# Designing a minibinder against a CdiI immunity protein domain

The target was a CdiI immunity protein domain-containing protein from Polyangiaceae, and the binder was an 85-residue, three-helix miniprotein.

Target sequence: MVKTQLAAIRRLCADLGLPEGGPYTQDWAYELPEEFRSEAHFYRYVDAYQNAAYGDLERQVLVELTLDVVNDLMQRDGGTGEAAWSTLATVIRRHPGLHRDQVEYWASFDADLEDAFTLTPLVRELWNELYGA

Starting binder: MSEAEKILEELRKFLRKAFKRIKEMIKRGYTVEELKEELEKIKEEAKQIIAQIKDEERRLAGARIYKRHVDRIEEMIRKYDERRR

Co-folded model of the target and the binder:
Amino acid sequence: MVKTQLAAIRRLCADLGLPEGGPYTQDWAYELPEEFRSEAHFYRYVDAYQNAAYGDLERQVLVELTLDVVNDLMQRDGGTGEAAWSTLATVIRRHPGLHRDQVEYWASFDADLEDAFTLTPLVRELWNELYGA
Amino acid sequence: MSEAEKILEELRKFLRKAFKRIKEMIKRGYTVEELKEELEKIKEEAKQIIAQIKDEERRLAGARIYKRHVDRIEEMIRKYDERRR
Repeated sequence: MVKTQLAAIRRLCADLGLPEGGPYTQDWAYELPEEFRSEAHFYRYVDAYQNAAYGDLERQVLVELTLDVVNDLMQRDGGTGEAAWSTLATVIRRHPGLHRDQVEYWASFDADLEDAFTLTPLVRELWNELYGA
Repeated sequence: MSEAEKILEELRKFLRKAFKRIKEMIKRGYTVEELKEELEKIKEEAKQIIAQIKDEERRLAGARIYKRHVDRIEEMIRKYDERRR
């Protein structure tokens, strides 16, 4: 069982064939090339989430990565992006406590919608469903 | 405050200023190409700040700060590009 998020990121890079970070960045999610942000890769990440060998840290990293990809897909093709969002939201609903920090980040409550992410309106709806009073 | 925490705060200040600078460039009508060039300079400088952090876990914290601001700047540029079409 991996003990740190950095170890989880490294394991996922090895397992999924994703590029490791450069000497200045340790997390592919911040420098992930466009070729790893496709619809096909989105479904690879969702499938990886189901791997019983992965723990909470790997699952947190996968959701982080996958949210990034869904935002890209939404910008490129709304139909594809909406289908991907629906799938990812279902994944998040299975473990809402585990993914609270990522949902909060993409909800961007500190910004007006015009300054927030493309995905933010949908994420705010999910936030209210999962954590709202 | 530890050395890593001081560097992380420097990074936050740099990226907040960078976000404001891009917003001002958009207000002044810079082209999308010019904005992307400025973003590349911002990314390079931020990575140099992050590289000062020796501890890998604290460097990951720096990468997360980087992503938060860079993602926002990239989104802002994309929205501007769409409005100009």

The site on the target ran from an N-terminal patch around Leu6, past a loop bearing Tyr24 and Tyr30 and an acidic helix containing Glu64 and Asp68, to a region around Tyr105 and Phe117. The binder met it mainly through helix 3.

All structures and binding outcomes here are computational predictions of each variant's interface, not experimental measurements. Each mutant was built on, and compared with, the best design so far, called the incumbent.

## 1. R68E

Arg68, on binder helix 3, rested against target Tyr105. With glutamate there, the modelled interface deteriorated sharply. The mutant could not be placed reliably on the target. Binder Asp71 already sat close to target Asp68, so another acid nearby may have added too much repulsion.

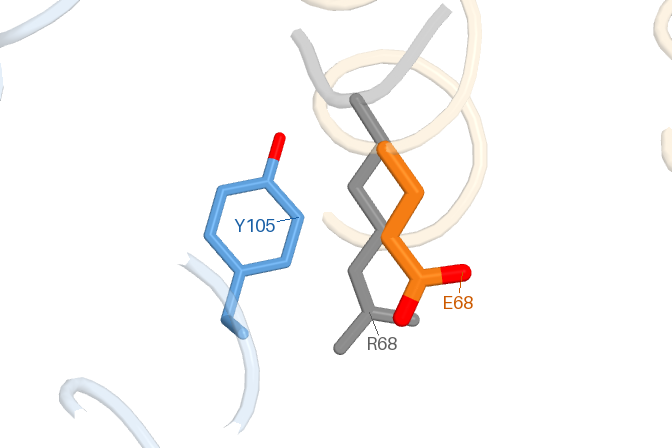
R68E beside target Tyr105, with the old side chain in gray, the new one in orange and target residues in blue. The close-ups each come from a single predicted structure, whose polar contacts are dashed; some don't hold up in repeat predictions, and the text doesn't count them.

## 2. K47E/K67R/R78E

Lys47, on binder helix 2, touched target Tyr24 and paired with Glu31. On helix 3, Lys67 met target Tyr30 and Asp68, while Arg78 hydrogen-bonded to target Gln75. The predicted effect was strongly negative, and no dependable binding mode emerged. Two positive-to-negative swaps plausibly suited this acidic site poorly, though no single mutation could be blamed.

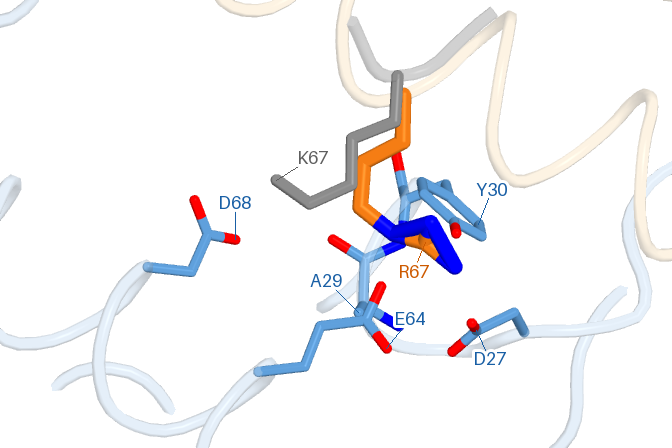
K67R, overlaid on the earlier design's pose, near target Tyr30, Glu64 and Asp68.

## 3. R64K/D71R

Binder Arg64 hydrogen-bonded to target Gln5 and Tyr30 and formed salt bridges with target Asp27 and Glu64. Binder Asp71 touched target Tyr105 and Phe117 but lay near the like-charged Asp68.

The pair was computed to be favorable and became the incumbent. Lys64 only grazed target Gln5, whereas Arg71 formed a salt bridge with target Asp68 and lay against Phe117. Turning repulsion into attraction was the likeliest explanation, although the mutations were not separated.

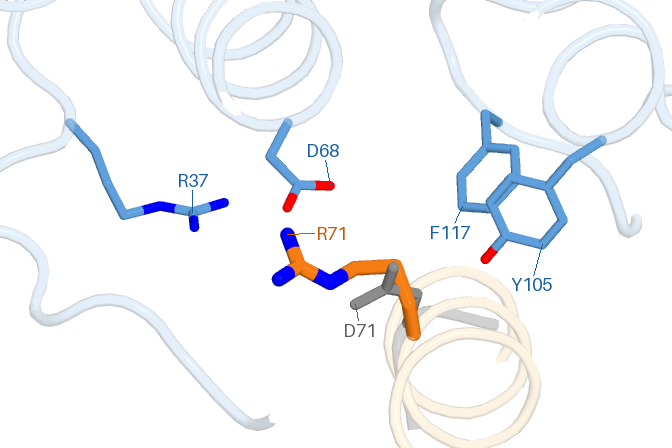
D71R among target Arg37, Asp68, Tyr105 and Phe117.

## 4. R68I

Binder Arg68 now met target Tyr105 through both packing and a backbone hydrogen bond. The isoleucine mutant underperformed in silico. It kept both interactions, but binder Arg59 and Lys79 lost hydrogen bonds to the target backbone while other contacts formed. A branched, nonpolar side chain may have shifted the helix, but the local contacts did not explain the result.

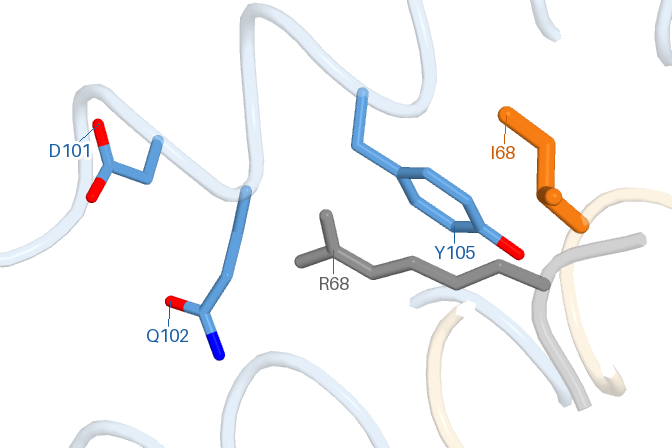
R68I near target Asp101, Gln102 and Tyr105.

## 5. A51S

Ala51, on binder helix 2, made only glancing contact with target Tyr24. Serine was predicted to be neutral and was not retained. It sat more closely against the ring, suggesting that either small residue fitted there.

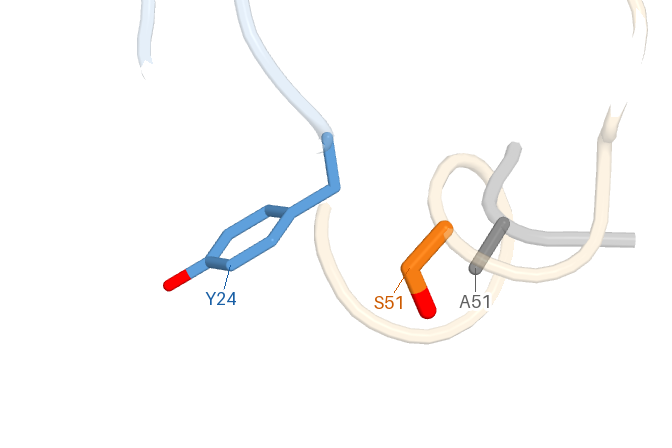
A51S next to target Tyr24.

## 6. E56Y/E57S/K64R

At the start of binder helix 3, Glu56 leaned on target Leu6 and paired with Arg10, and Glu57 hydrogen-bonded to target Thr4. Binder Lys64 brushed target Gln5.

The modelled interface deteriorated. The restored Arg64 regained target Tyr30 and Glu64, but neither Tyr56 nor Ser57 held a lasting contact. Losing the grip on the target's N-terminal patch probably outweighed that gain.

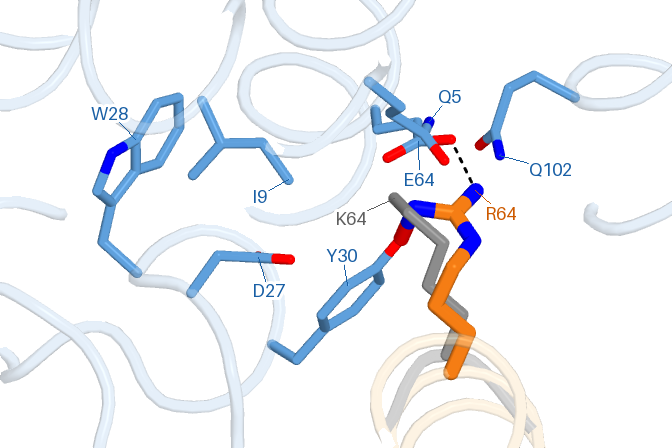
K64R amid target Gln5, Asp27, Tyr30 and Glu64.

## 7. R71K

Binder Arg71 bridged to target Asp68 and lay against Phe117. Lysine left the prediction essentially unchanged, so arginine stayed. Lys71 preserved both contacts and reached target Trp106, though it approached the like-charged Arg37. A long, positive side chain seemed to matter more than its exact head group.

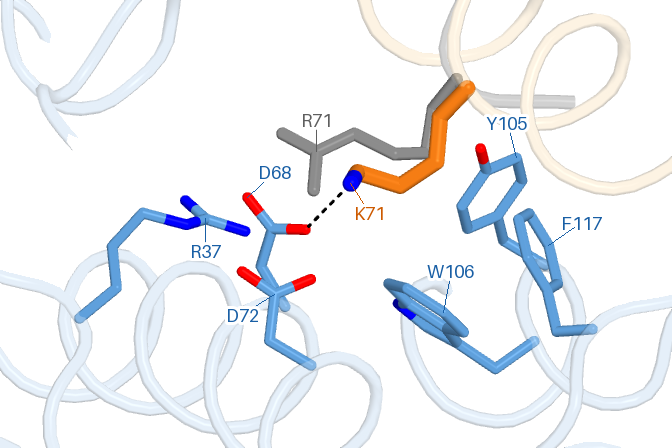
R71K with target Arg37, Asp68, Trp106 and Phe117.

## 8. K43E/E56Y

Lys43, on binder helix 2, had no persistent target partner, while Glu56 engaged target Leu6 and Arg10. This mutant was predicted to be strongly deleterious, and its position on the target was uncertain. Removing the Arg10 salt bridge and making the binder face less positive at position 43 could both have contributed. Tyr56 had now appeared in both this mutant and mutant 6, but never alone.

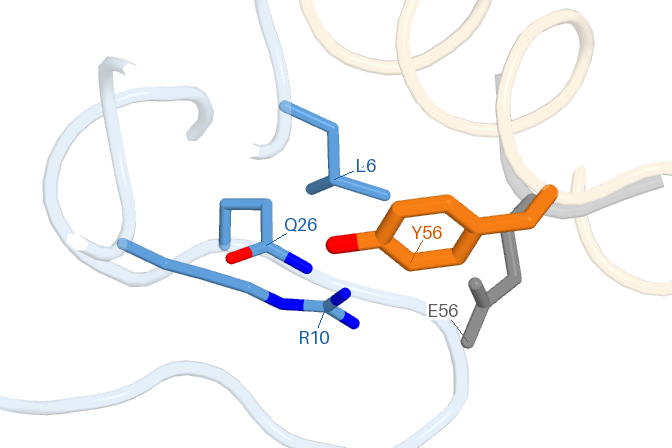
E56Y, superimposed on the earlier design's pose, near target Leu6, Arg10 and Gln26.

## 9. R78W

Late in binder helix 3, Arg78 touched target Gln75 and hydrogen-bonded to Thr118. The tryptophan mutant outperformed the incumbent in silico and replaced it. Trp78 kept only the Gln75 contact, while binder Arg72 gained a hydrogen bond to target Ser108 and binder Glu75 one to target Asn71. The broad indole ring may have seated this end of the helix better.

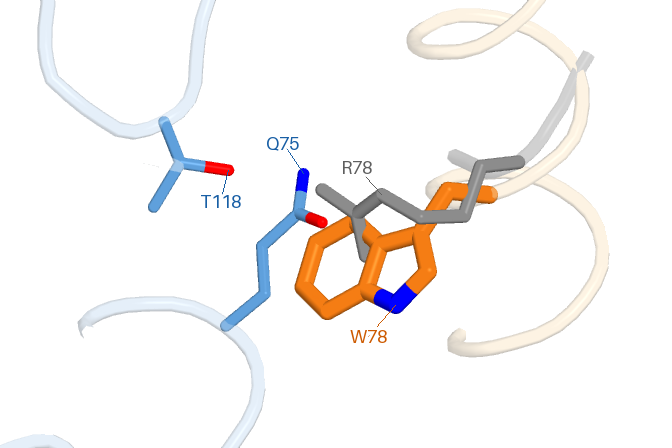
R78W beside target Gln75 and Thr118.

## 10. E75R

Binder Glu75 lay against target Phe117 and hydrogen-bonded to target Asn71, Gln75 and Thr118, including the last one's backbone. Arginine was computed to be unfavorable. It kept Phe117 and Thr118 but traded Asn71 and Gln75 for the target backbone at Leu113, Glu114 and Ala116. Binder Lys64 and Arg72 also lost their links to target Glu64 and Ser108, respectively. The glutamate's hydrogen-bond acceptors apparently suited this polar cluster better.

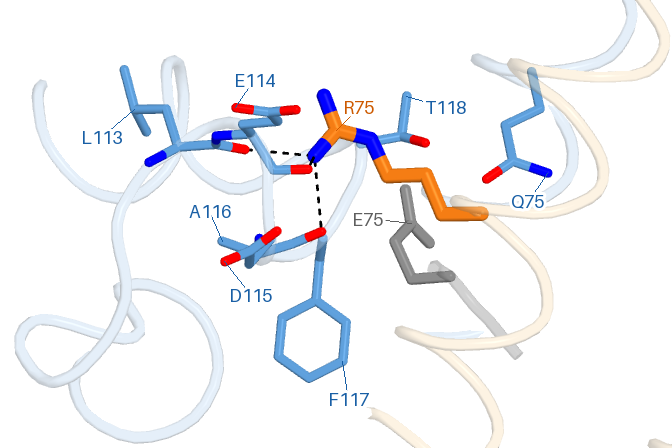
E75R with target Gln75 and the stretch from Leu113 to Thr118.

## 11. R68E

Binder Arg68 still rested on target Tyr105, with its backbone hydrogen bond intact. This time the predicted effect of glutamate was positive, and it was carried forward. Glu68 kept the same interactions, so local contacts did not account for the gain.

The background differed from mutant 1 by R64K/D71R/R78W. With the neighboring Asp71 replaced by arginine, the binder may have been able to accommodate an acid here.

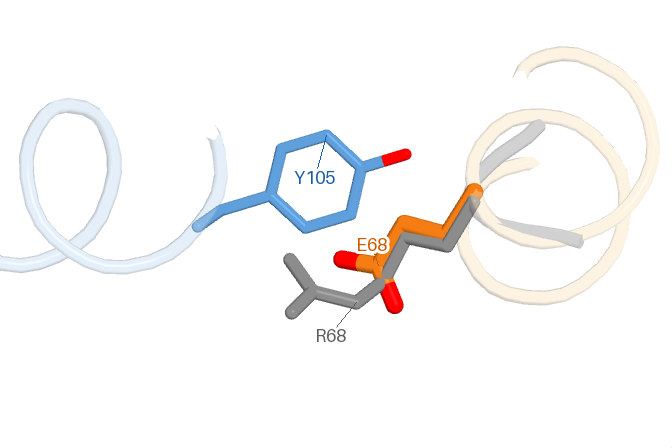
R68E against target Tyr105.

## 12. R72K

Arg72, on binder helix 3, hydrogen-bonded to target Ser108 and touched Phe117. Lysine was predicted to be neutral and was not adopted. It kept Phe117 but lost Ser108, suggesting that this hydrogen bond contributed little.

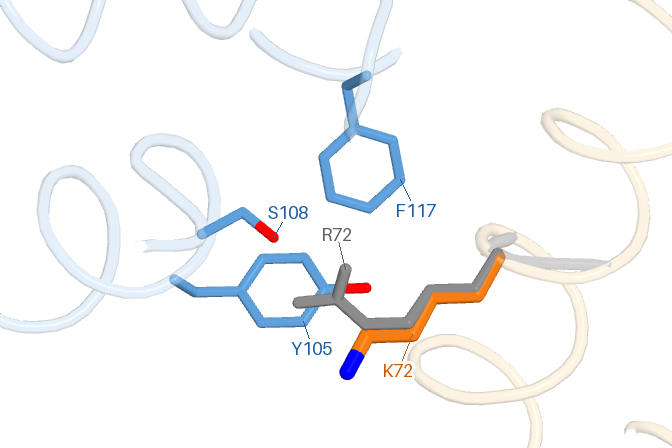
R72K near target Tyr105, Ser108 and Phe117.

## 13. F19Y/I26R/M76I

Phe19 and Ile26 on binder helix 1, and Met76 on helix 3, all lacked stable target contacts. The modelled interface improved, and the triple mutant became the incumbent.

All three new residues converged on target Asp115: Arg26 formed a salt bridge, Ile76 nestled against it and Tyr19 just reached it. Binder Arg71 also picked up a salt bridge to target Asp72, while losing Tyr105 and nearing Arg37. Fuller engagement of Asp115 was a plausible cause, but no mutation was tested alone.

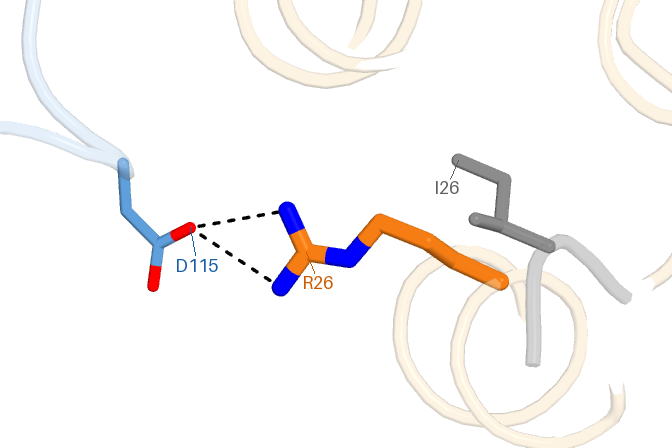
I26R and target Asp115.

## 14. L60F

Leu60, on binder helix 3, sat against target Gln5, Leu6 and Ile9. Phenylalanine made no appreciable difference in silico, and leucine remained. The ring touched the same residues, implying that this largely hydrophobic patch accepted either side chain without rewarding extra bulk.

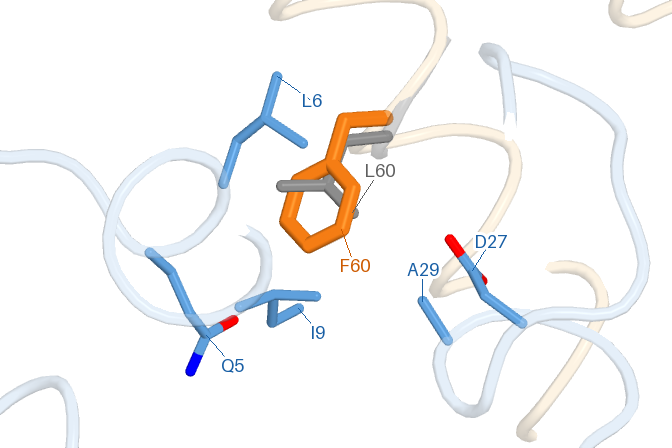
L60F with target Gln5, Leu6 and Ile9.

## 15. E57R

Binder Glu57 hydrogen-bonded to target Thr4 and also touched Leu6. The charge reversal was computed to be neutral and was set aside. Arg57 merely skimmed Thr4, so the glutamate's contacts appeared dispensable. In hindsight, losing them was a less likely cause of the decline in mutant 6.

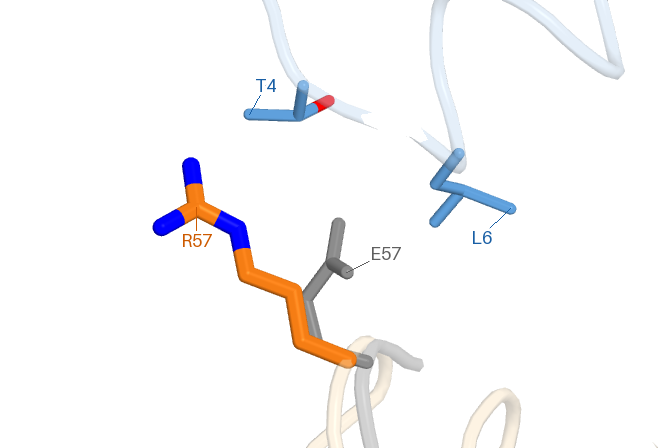
E57R beside target Thr4 and Leu6.

## 16. Q52R/R72K

Binder Gln52, on helix 2, had no regular target contact, while Arg72 touched target Tyr105 and Phe117 and hydrogen-bonded to Ser108. The modelled interface held level, and neither mutation was kept. Arg52 found no partner, and Lys72 retained both aromatic contacts without Ser108, consistent with mutant 12.

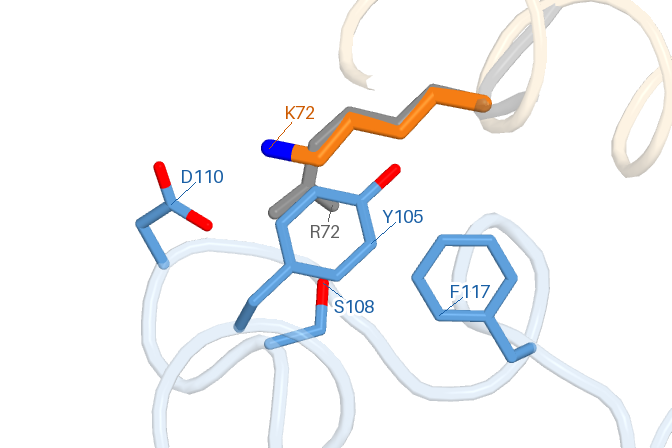
R72K among target Tyr105, Ser108, Asp110 and Phe117.

## 17. K47H

Binder Lys47 formed a salt bridge with target Glu31. Histidine had no clear predicted effect, and the incumbent stood. His47 made no sustained contact, suggesting that this salt bridge was expendable and that its loss alone did not explain mutant 2.

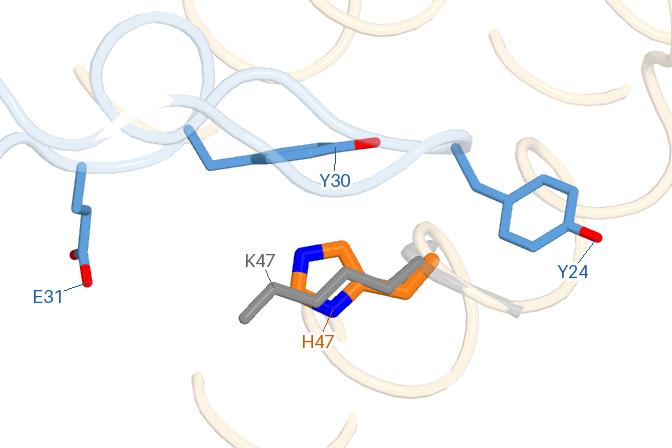
K47H near target Tyr24, Tyr30 and Glu31.

## The final design

Mutant 13 was the best overall, carrying F19Y/I26R/R64K/R68E/D71R/M76I/R78W. It far outperformed the starting binder in silico, and its interface was predicted with confidence.

Final binder: MSEAEKILEELRKFLRKAYKRIKEMRKRGYTVEELKEELEKIKEEAKQIIAQIKDEERRLAGAKIYKEHVRRIEEIIWKYDERRR

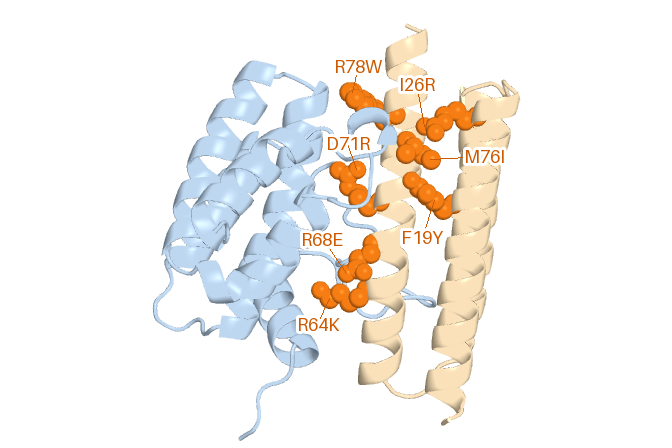
The final complex, with the target in pale blue, the binder in pale orange and side chains that differ from the start as orange spheres.

## What this target wants

The predictions favored a helix 3 that met the target's central acids with positive charge. Binder Lys64 paired with target Glu64, Lys67 with target Asp68, and Arg71 with target Asp68 and Asp72. Lysine served equally well at 71, and also at 72, beside target Tyr105 and Phe117.

Toward the C-terminus, they favored binder Glu75 for hydrogen bonding to target Asn71, Gln75 and Thr118, and Trp78 against target Gln75. They also favored, as a group, Tyr19, Arg26 and Ile76 around target Asp115, alongside binder Lys23. At the other end of helix 3, the best models kept Glu56 opposite target Arg10 and a hydrophobic residue at 60 against target Leu6 and Ile9. Binder positions 47, 51, 52 and 57 tolerated the substitutions tried.

The predictions argued against arginine at binder position 75, isoleucine at 68, and combinations that replaced Glu56 with tyrosine or turned binder lysines into glutamates. Glutamate at 68 depended on context: it was strongly disfavored in the starting design, with Asp71, and favored in a later one that carried Arg71.